The binder covers a mixed surface on DinB, a damage-inducible protein from Bacteroidota. VH lies over helices and loops dotted with aspartates, while VL rests on neighbouring strands with small, mostly nonpolar side chains.

Target sequence: MKPFFQDIFKYHHHFNQQLADLFIAEKKRISARTIPLFSHIVNAHQIWNSRILDLTPFGVHQIHTLDNCKEIDRTNLADTLHVLADFALDTPISYKNSKGDAFVNSVQEILFHVANHSTHHKGQLISDLRQQGIEPPVTDYIFYKR

Starting antibody Fv: VH: QVQLQESGPGLVKPSETLSLTCTVSGFSISGPRLHWVRQAPGKGLEWLGVIRLRGSTDYNTPFTSRLTISVDTSKNQFSLKLSSVTAADTAVYYCAREKNRVFDHWGQGTLVTVSS VL: EIVLTQSPDFQSVTPKEKVTITCRASQSIFYLLHWYQQKPDQSPKLLIKHASTLQSGIPSRFSGSGSGTDFTLTINSLEAEDAATYYCQQSFDGIVTFGQGTKLEIK

The two are predicted to dock like this:
Amino acid sequence: MKPFFQDIFKYHHHFNQQLADLFIAEKKRISARTIPLFSHIVNAHQIWNSRILDLTPFGVHQIHTLDNCKEIDRTNLADTLHVLADFALDTPISYKNSKGDAFVNSVQEILFHVANHSTHHKGQLISDLRQQGIEPPVTDYIFYKR
Amino acid sequence: QVQLQESGPGLVKPSETLSLTCTVSGFSISGPRLHWVRQAPGKGLEWLGVIRLRGSTDYNTPFTSRLTISVDTSKNQFSLKLSSVTAADTAVYYCAREKNRVFDHWGQGTLVTVSS
Amino acid sequence: EIVLTQSPDFQSVTPKEKVTITCRASQSIFYLLHWYQQKPDQSPKLLIKHASTLQSGIPSRFSGSGSGTDFTLTINSLEAEDAATYYCQQSFDGIVTFGQGTKLEIK
Repeated sequence: MKPFFQDIFKYHHHFNQQLADLFIAEKKRISARTIPLFSHIVNAHQIWNSRILDLTPFGVHQIHTLDNCKEIDRTNLADTLHVLADFALDTPISYKNSKGDAFVNSVQEILFHVANHSTHHKGQLISDLRQQGIEPPVTDYIFYKR
Repeated sequence: QVQLQESGPGLVKPSETLSLTCTVSGFSISGPRLHWVRQAPGKGLEWLGVIRLRGSTDYNTPFTSRLTISVDTSKNQFSLKLSSVTAADTAVYYCAREKNRVFDHWGQGTLVTVSS
Repeated sequence: EIVLTQSPDFQSVTPKEKVTITCRASQSIFYLLHWYQQKPDQSPKLLIKHASTLQSGIPSRFSGSGSGTDFTLTINSLEAEDAATYYCQQSFDGIVTFGQGTKLEIK
């Protein structure tokens, strides 16, 4: 399972970098929600890594420049690979939501949530690009593996 | 093979700074969370603090004004400095590695006596 | 701060008996409670992680149970080598705490 997660997060990193470059190049044409949505993808990944690694989390809705998103994405991959090296996938992680309610989930559940969440919001970004007449990258995982 | 080894002076004078080093091998020091724990003679375990990825630290409340934990990745070492010591700081000092939220490896411990 | 209270502080036990040690947390820590054994002049040794998971290499006579605030370490058939002090430790919070310890001696 760990090599599979490594591959999935490298896949997301690859397309995060590619999307960021496209958004920078098409800055005058991207939708108003593109930067907030892309920021949210990298924020959620950073927040969940921070819960596992006991680091300082970003805000869920914190806005970053596109260049900063690229740097955050690089750090997010490095931190997730660190999690995969140092944690068993069934390790329980305690955390609190913004209301202070406590929860416990396994490292595996958290990493799957991050990958699934990223896929969901990338779909929204791809749809926004098409609506603005911008050709999106082909982000299908199976094509990335060919 | 994972190993942790404490080193430093066994005797420290009151009011001076206690300084210890933990040398690690068998893992990357940049990875896991690294802790100091002490045990006064005949007493229980007392957590002192932790150093994490990228050098952030947390200290047990009684020690926040006196304790510094730091890391030297080039030497595979992390350190403890406890200032203004008294006889109450006489203890065996352990370094420990946290993996999977548990202390899976401990150093052998080093006794530090605070005495004139 | 999460306070862990062990009971008893001390117990004199006969070999082959069942021994139970308790740890109570001042608030819910879910199942993020761990048990360590410390023999005289030795470092602590992890016995049980996450309330009930036996650490590799630990004899099956050791077991753990509980969740929330109440936890138990059980030694099902005590052996002479089990004479030691036992500590619980919580990992729910970023500030680590230990119980005060339970010392077991052989009669």

All structures here are predicted, and the changes in binding are computed from them rather than measured. Numbering runs sequentially along each chain. Binder residues carry a VH or VL label, and unlabelled residues belong to the target.

At the start, VH Arg33 and VH Arg52 form salt bridges with Asp54, and VH Arg54 pairs with Asp79. CDR-H3 hydrogen-bonds to the target's backbone and to Thr91, while CDR-L1 covers the strands around Pro92 and Val104.

## Mutant 1: VH G55N

VH G55N, in CDR-H2, scores far above the starting design and becomes the running best. Neither the glycine nor the asparagine keeps a steady contact with the target. Nearby, VH Asp58 no longer sits against the like charge of Asp54, and VH Arg52 loses its hydrogen bond to that residue's backbone. A shift in loop shape may relieve repulsion, but the contacts do not clearly explain so large a gain.

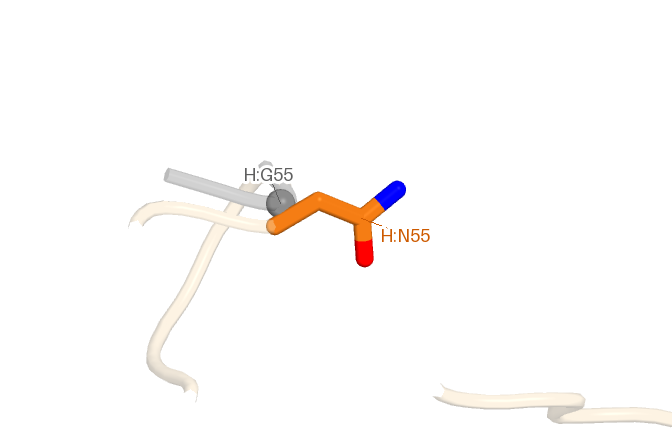
VH G55N, with no target residue near enough to draw; close-ups show old side chains in gray, new ones in orange and target residues in blue. Here and below, any dashes link polar atoms that lie close in one sampled model; the description keeps to bonds found in a majority of the models.

## Mutant 2: VH R101K + VL Y31I

The modelled interface improves with VH R101K + VL Y31I, and both are carried forward. In CDR-H3, the arginine hydrogen-bonds to the backbone of Arg51 and Ile52. The lysine keeps the Ile52 bond, forms a salt bridge with Asp54 and lies against Phe87, using both its charged tip and its hydrocarbon stem. In CDR-L1, the isoleucine retains Pro92 but gives up Val104.

The surrounding charges also rearrange: VH Lys99 pairs with Asp86, VH Arg52 loses its salt bridge, and VH Glu98 comes close to Asp54. This mutant alone cannot divide the credit between its substitutions.

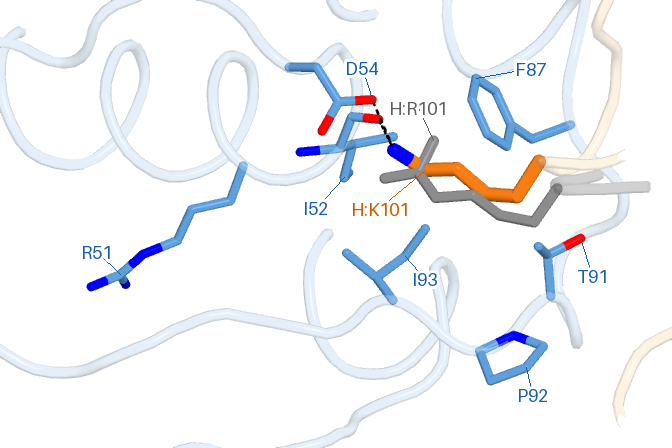
VH R101K with target Arg51, Ile52, Asp54 and Phe87.

## Mutant 3: VH R52N + VL L32Y

VH R52N + VL L32Y gives a large predicted loss, so the running best stays. The asparagine still bonds to the target's backbone but lacks the arginine's charge and its packing against Asp54. The tyrosine keeps the leucine's contacts and adds hydrogen bonds to the backbone from Pro92 to Ser94.

Meanwhile, VL Phe92 loses its backbone hydrogen bond to Ser94 and its contact with Ala102. The bulky tyrosine may displace this neighbour, or the missing charge may matter more. Extra contacts at one position do not guarantee a better interface.

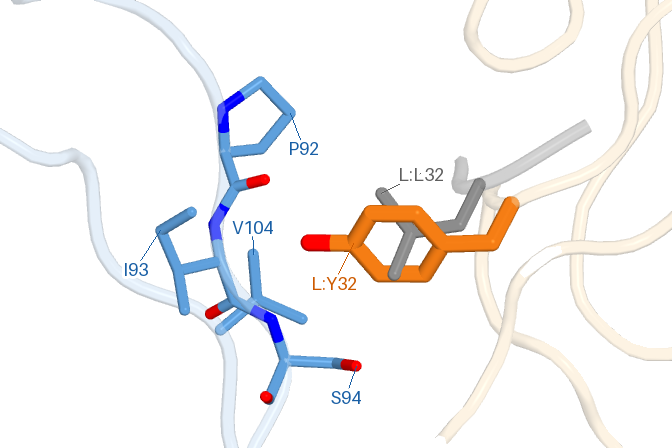
VL L32Y with target Pro92, Ile93, Ser94 and Val104.

## Mutant 4: VH R33T + VH K99E

VH R33T + VH K99E scores about level with the running best and is not kept. The arginine's contact with Phe87 and the lysine's salt bridge to Asp86 disappear, and neither replacement steadily engages the target. Those interactions seem dispensable, perhaps because exposed charges are nearly as well satisfied by water.

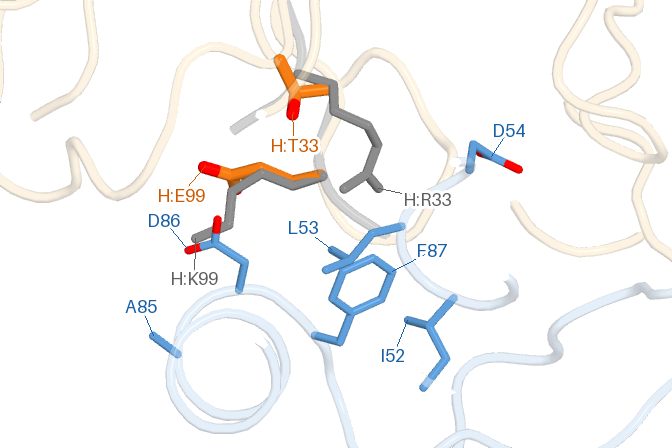
VH R33T + VH K99E with target Asp54, Asp86 and Phe87.

## Mutant 5: VL L32A + VL Q55H

Predicted binding is essentially unchanged by VL L32A + VL Q55H, and neither is adopted. The leucine rests on Pro92 and Ser94, whereas the alanine only grazes Ser94. VL position 55 has no lasting contact either way. New packing of VL Ile31 on Val104 and VH Lys101 on Ile93 may offset what is lost.

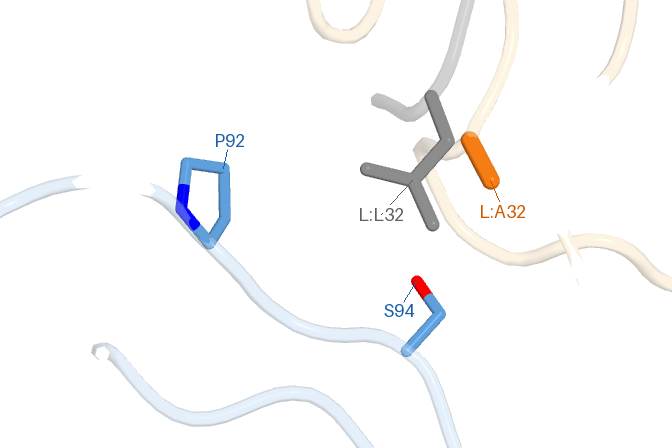
VL L32A with target Pro92 and Ser94.

## Mutant 6: VH S56Q + VH K99N

VH S56Q + VH K99N is expected neither to help nor to hurt, leaving the running best in place. The serine only brushes Leu55, while the longer glutamine lies against it and bonds to the backbone of Thr56. The asparagine gives up the lysine's salt bridge to Asp86. These effects could cancel, or both could be small.

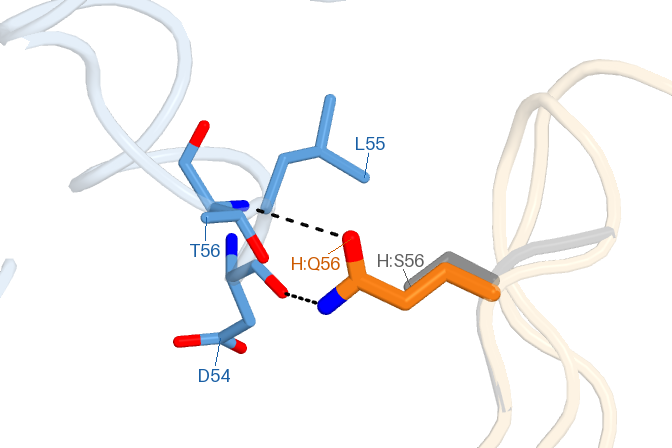
VH S56Q with target Asp54, Leu55 and Thr56.

## Mutant 7: VH R52K + VH N100T

With VH R52K + VH N100T the modelled interface holds steady, and the pair is set aside. The lysine preserves the arginine's bond to the Asp54 backbone and makes a salt bridge with its side chain. The threonine keeps the asparagine's bond to the Ala88 backbone, trades the Thr91 hydrogen bond for packing, and adds a backbone-to-backbone bond with Asp86. Both replacements conserve the original chemistry, which probably explains the tolerance.

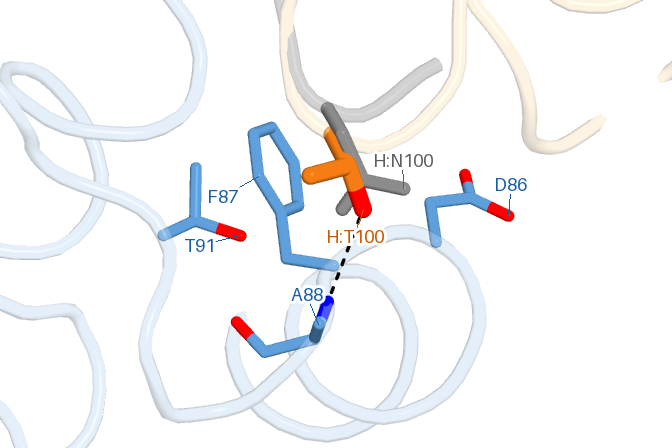
VH N100T with target Asp86, Phe87, Ala88 and Thr91.

## Mutant 8: VH S56Q

Alone, VH S56Q scores about the same as the running best and is not retained. The glutamine again reaches Leu55 and now bonds to both the backbone and side chain of Thr56, while VH Lys99 loses its salt bridge. Comparison with mutant 6 suggests that VH K99N also matters little.

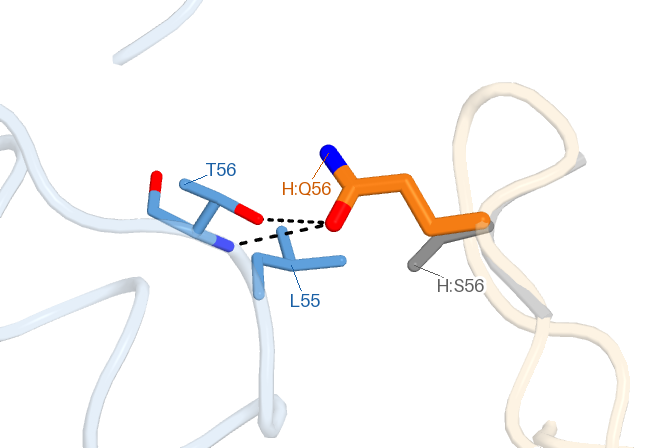
VH S56Q with target Leu55 and Thr56.

## Mutant 9: VL F30V + VL L32I

The VL F30V + VL L32I mutant is expected to be a stronger binder and takes over as the running best. The valine keeps the phenylalanine's contacts with Ala102 and Val104 but lets go of Phe103. The isoleucine stays on Ser94 and shifts from Pro92 to Val104.

Elsewhere, VL Gln27 gains a hydrogen bond to Lys96, while VH Arg33 and VH Lys99 gain bonds to the target's backbone. Compact, beta-branched side chains may seat the Fv better on the strands, though their separate effects are unknown.

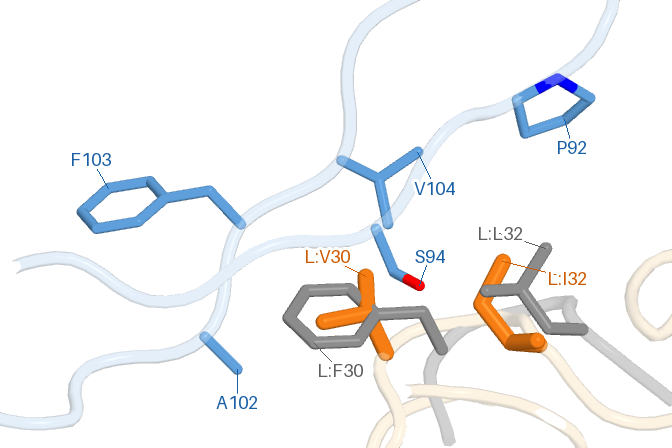
VL F30V + VL L32I with target Pro92, Ser94, Ala102, Phe103 and Val104.

## Mutant 10: VH R54Q + VL D93R

VH R54Q + VL D93R scores far below the running best and is dropped. Beforehand, VH Arg54 pairs with Asp79 and VL Asp93 hardly reaches Asp54. The mutant cannot be placed reliably on the target, so its contacts are unknown. Removing the charge that faces Asp79 is one plausible cause, but the new arginine in CDR-L3 could also contribute.

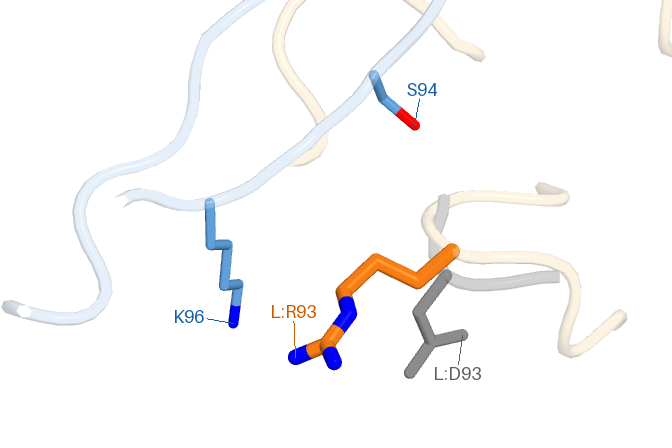
VL D93R with target Ser94 and Lys96.

## Mutant 11: VH K101R + VL V30F

VH K101R + VL V30F, which restores two starting residues, is expected to hurt considerably and is not kept. The arginine bonds to the Arg51 backbone again but loses the lysine's Asp54 salt bridge and Phe87 contact. The phenylalanine touches Ala102 and Val104 just as the valine does, so its extra bulk brings no new partner.

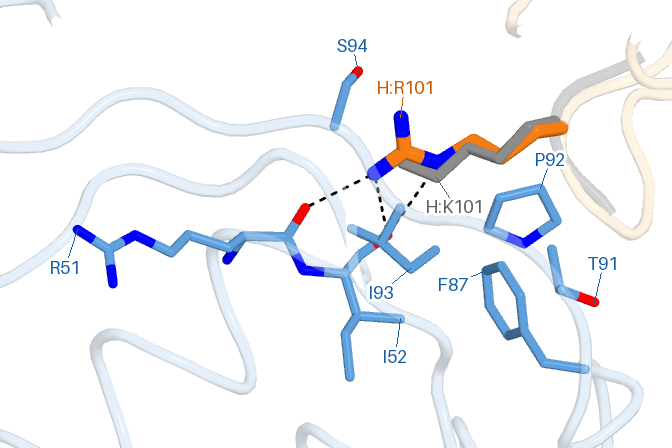
VH K101R with target Arg51, Ile52, Phe87 and Ile93.

## Mutant 12: VH K99H + VH N100V

With VH K99H + VH N100V the modelled interface deteriorates sharply, and the running best stands. The histidine loses the lysine's bond to the Asp86 backbone. The valine sits against Phe87 and Thr91, but its side chain cannot replace the asparagine's hydrogen bonds to Ala88 and Thr91. VH position 99 tolerates other changes, and the similarly shaped but polar threonine is tolerated at VH position 100, so lost hydrogen bonding there is the likelier cause.

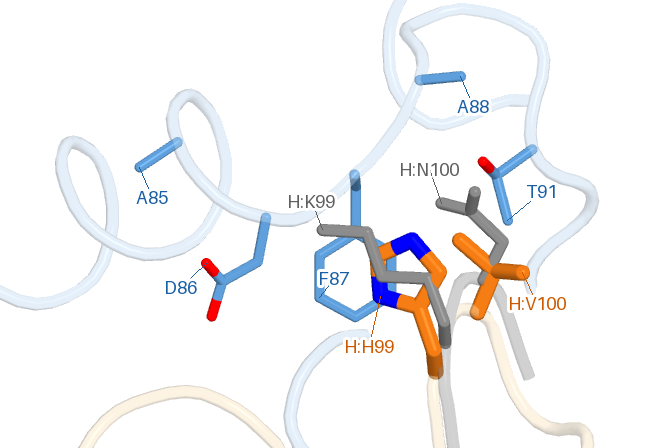
VH K99H + VH N100V with target Asp86, Phe87, Ala88 and Thr91.

## Mutant 13: VH R54N + VL I31V

The VH R54N + VL I31V mutant is expected to be a much weaker binder and is discarded. The Asp79 salt bridge disappears, leaving the asparagine in faint contact with Leu55. The valine only skims Val104, where the isoleucine covers both it and Pro92. Together with mutant 10, this points toward VH Arg54 being important, although neither mutant isolates it.

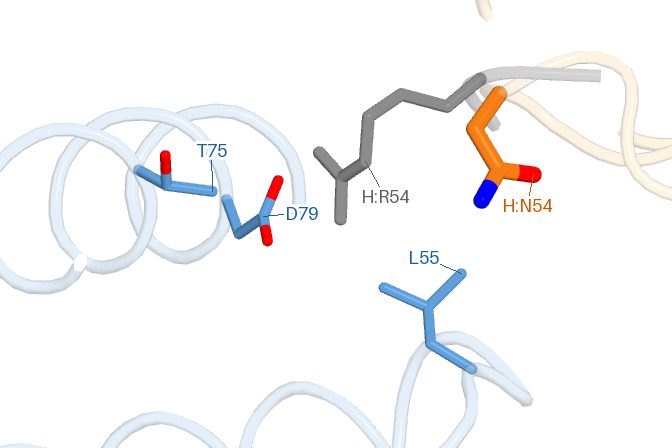
VH R54N with target Leu55, Thr75 and Asp79.

## Mutant 14: VH K101R

VH K101R by itself brings a large predicted loss, so the lysine stays. The arginine keeps the Ile52 bond, the Asp54 salt bridge and the Ile93 contact, and even adds a bond to the Arg51 backbone. However, it loses Phe87, and VL Gln27 loses Lys96. With charge conserved, the likely difference is shape: the slimmer lysine may fit where a broad guanidinium group does not settle well.

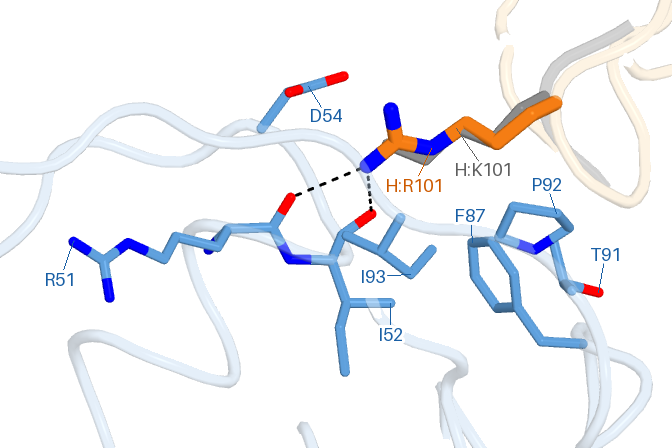
VH K101R with target Arg51, Ile52, Asp54, Phe87 and Ile93.

## What the predictions favor

The best design overall is mutant 9, which carries VH G55N + VH R101K + VL F30V + VL Y31I + VL L32I and scores far above the start.

Final sequence: VH: QVQLQESGPGLVKPSETLSLTCTVSGFSISGPRLHWVRQAPGKGLEWLGVIRLRNSTDYNTPFTSRLTISVDTSKNQFSLKLSSVTAADTAVYYCAREKNKVFDHWGQGTLVTVSS VL: EIVLTQSPDFQSVTPKEKVTITCRASQSIVIILHWYQQKPDQSPKLLIKHASTLQSGIPSRFSGSGSGTDFTLTINSLEAEDAATYYCQQSFDGIVTFGQGTKLEIK

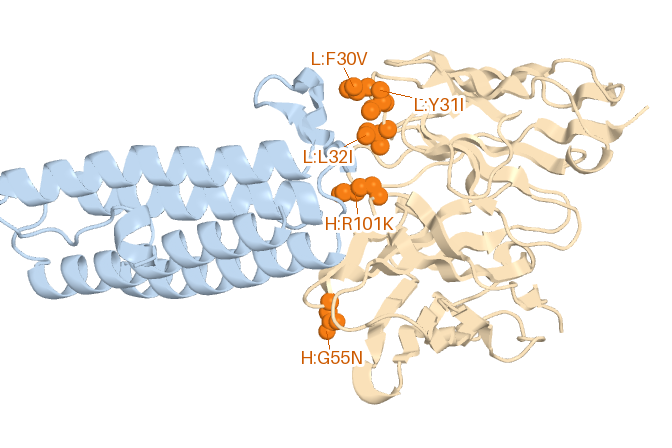
The final complex, with the target in pale blue, the binder in pale orange and side chains that differ from the start as orange spheres.

The clearest predicted preferences, each isolated by a single substitution, are lysine over arginine at VH 101, beside Asp54 and Phe87, and asparagine over glycine at VH 55, despite its lack of direct contact. Paired substitutions also suggest keeping arginine at VH 54 for Asp79, a positive charge at VH 52 near Asp54, and a small hydrogen-bonding side chain at VH 100. On the strands, the predictions favor branched aliphatic residues: valine at VL 30 and isoleucine at VL 31 and VL 32.

VH 33, VH 56 and VH 99 appear more forgiving. The changes to avoid are arginine at VH 101 and, less certainly, a neutral residue at VH 52 or VH 54, a nonpolar one at VH 100, and bulky aromatics at VL 30 to 32.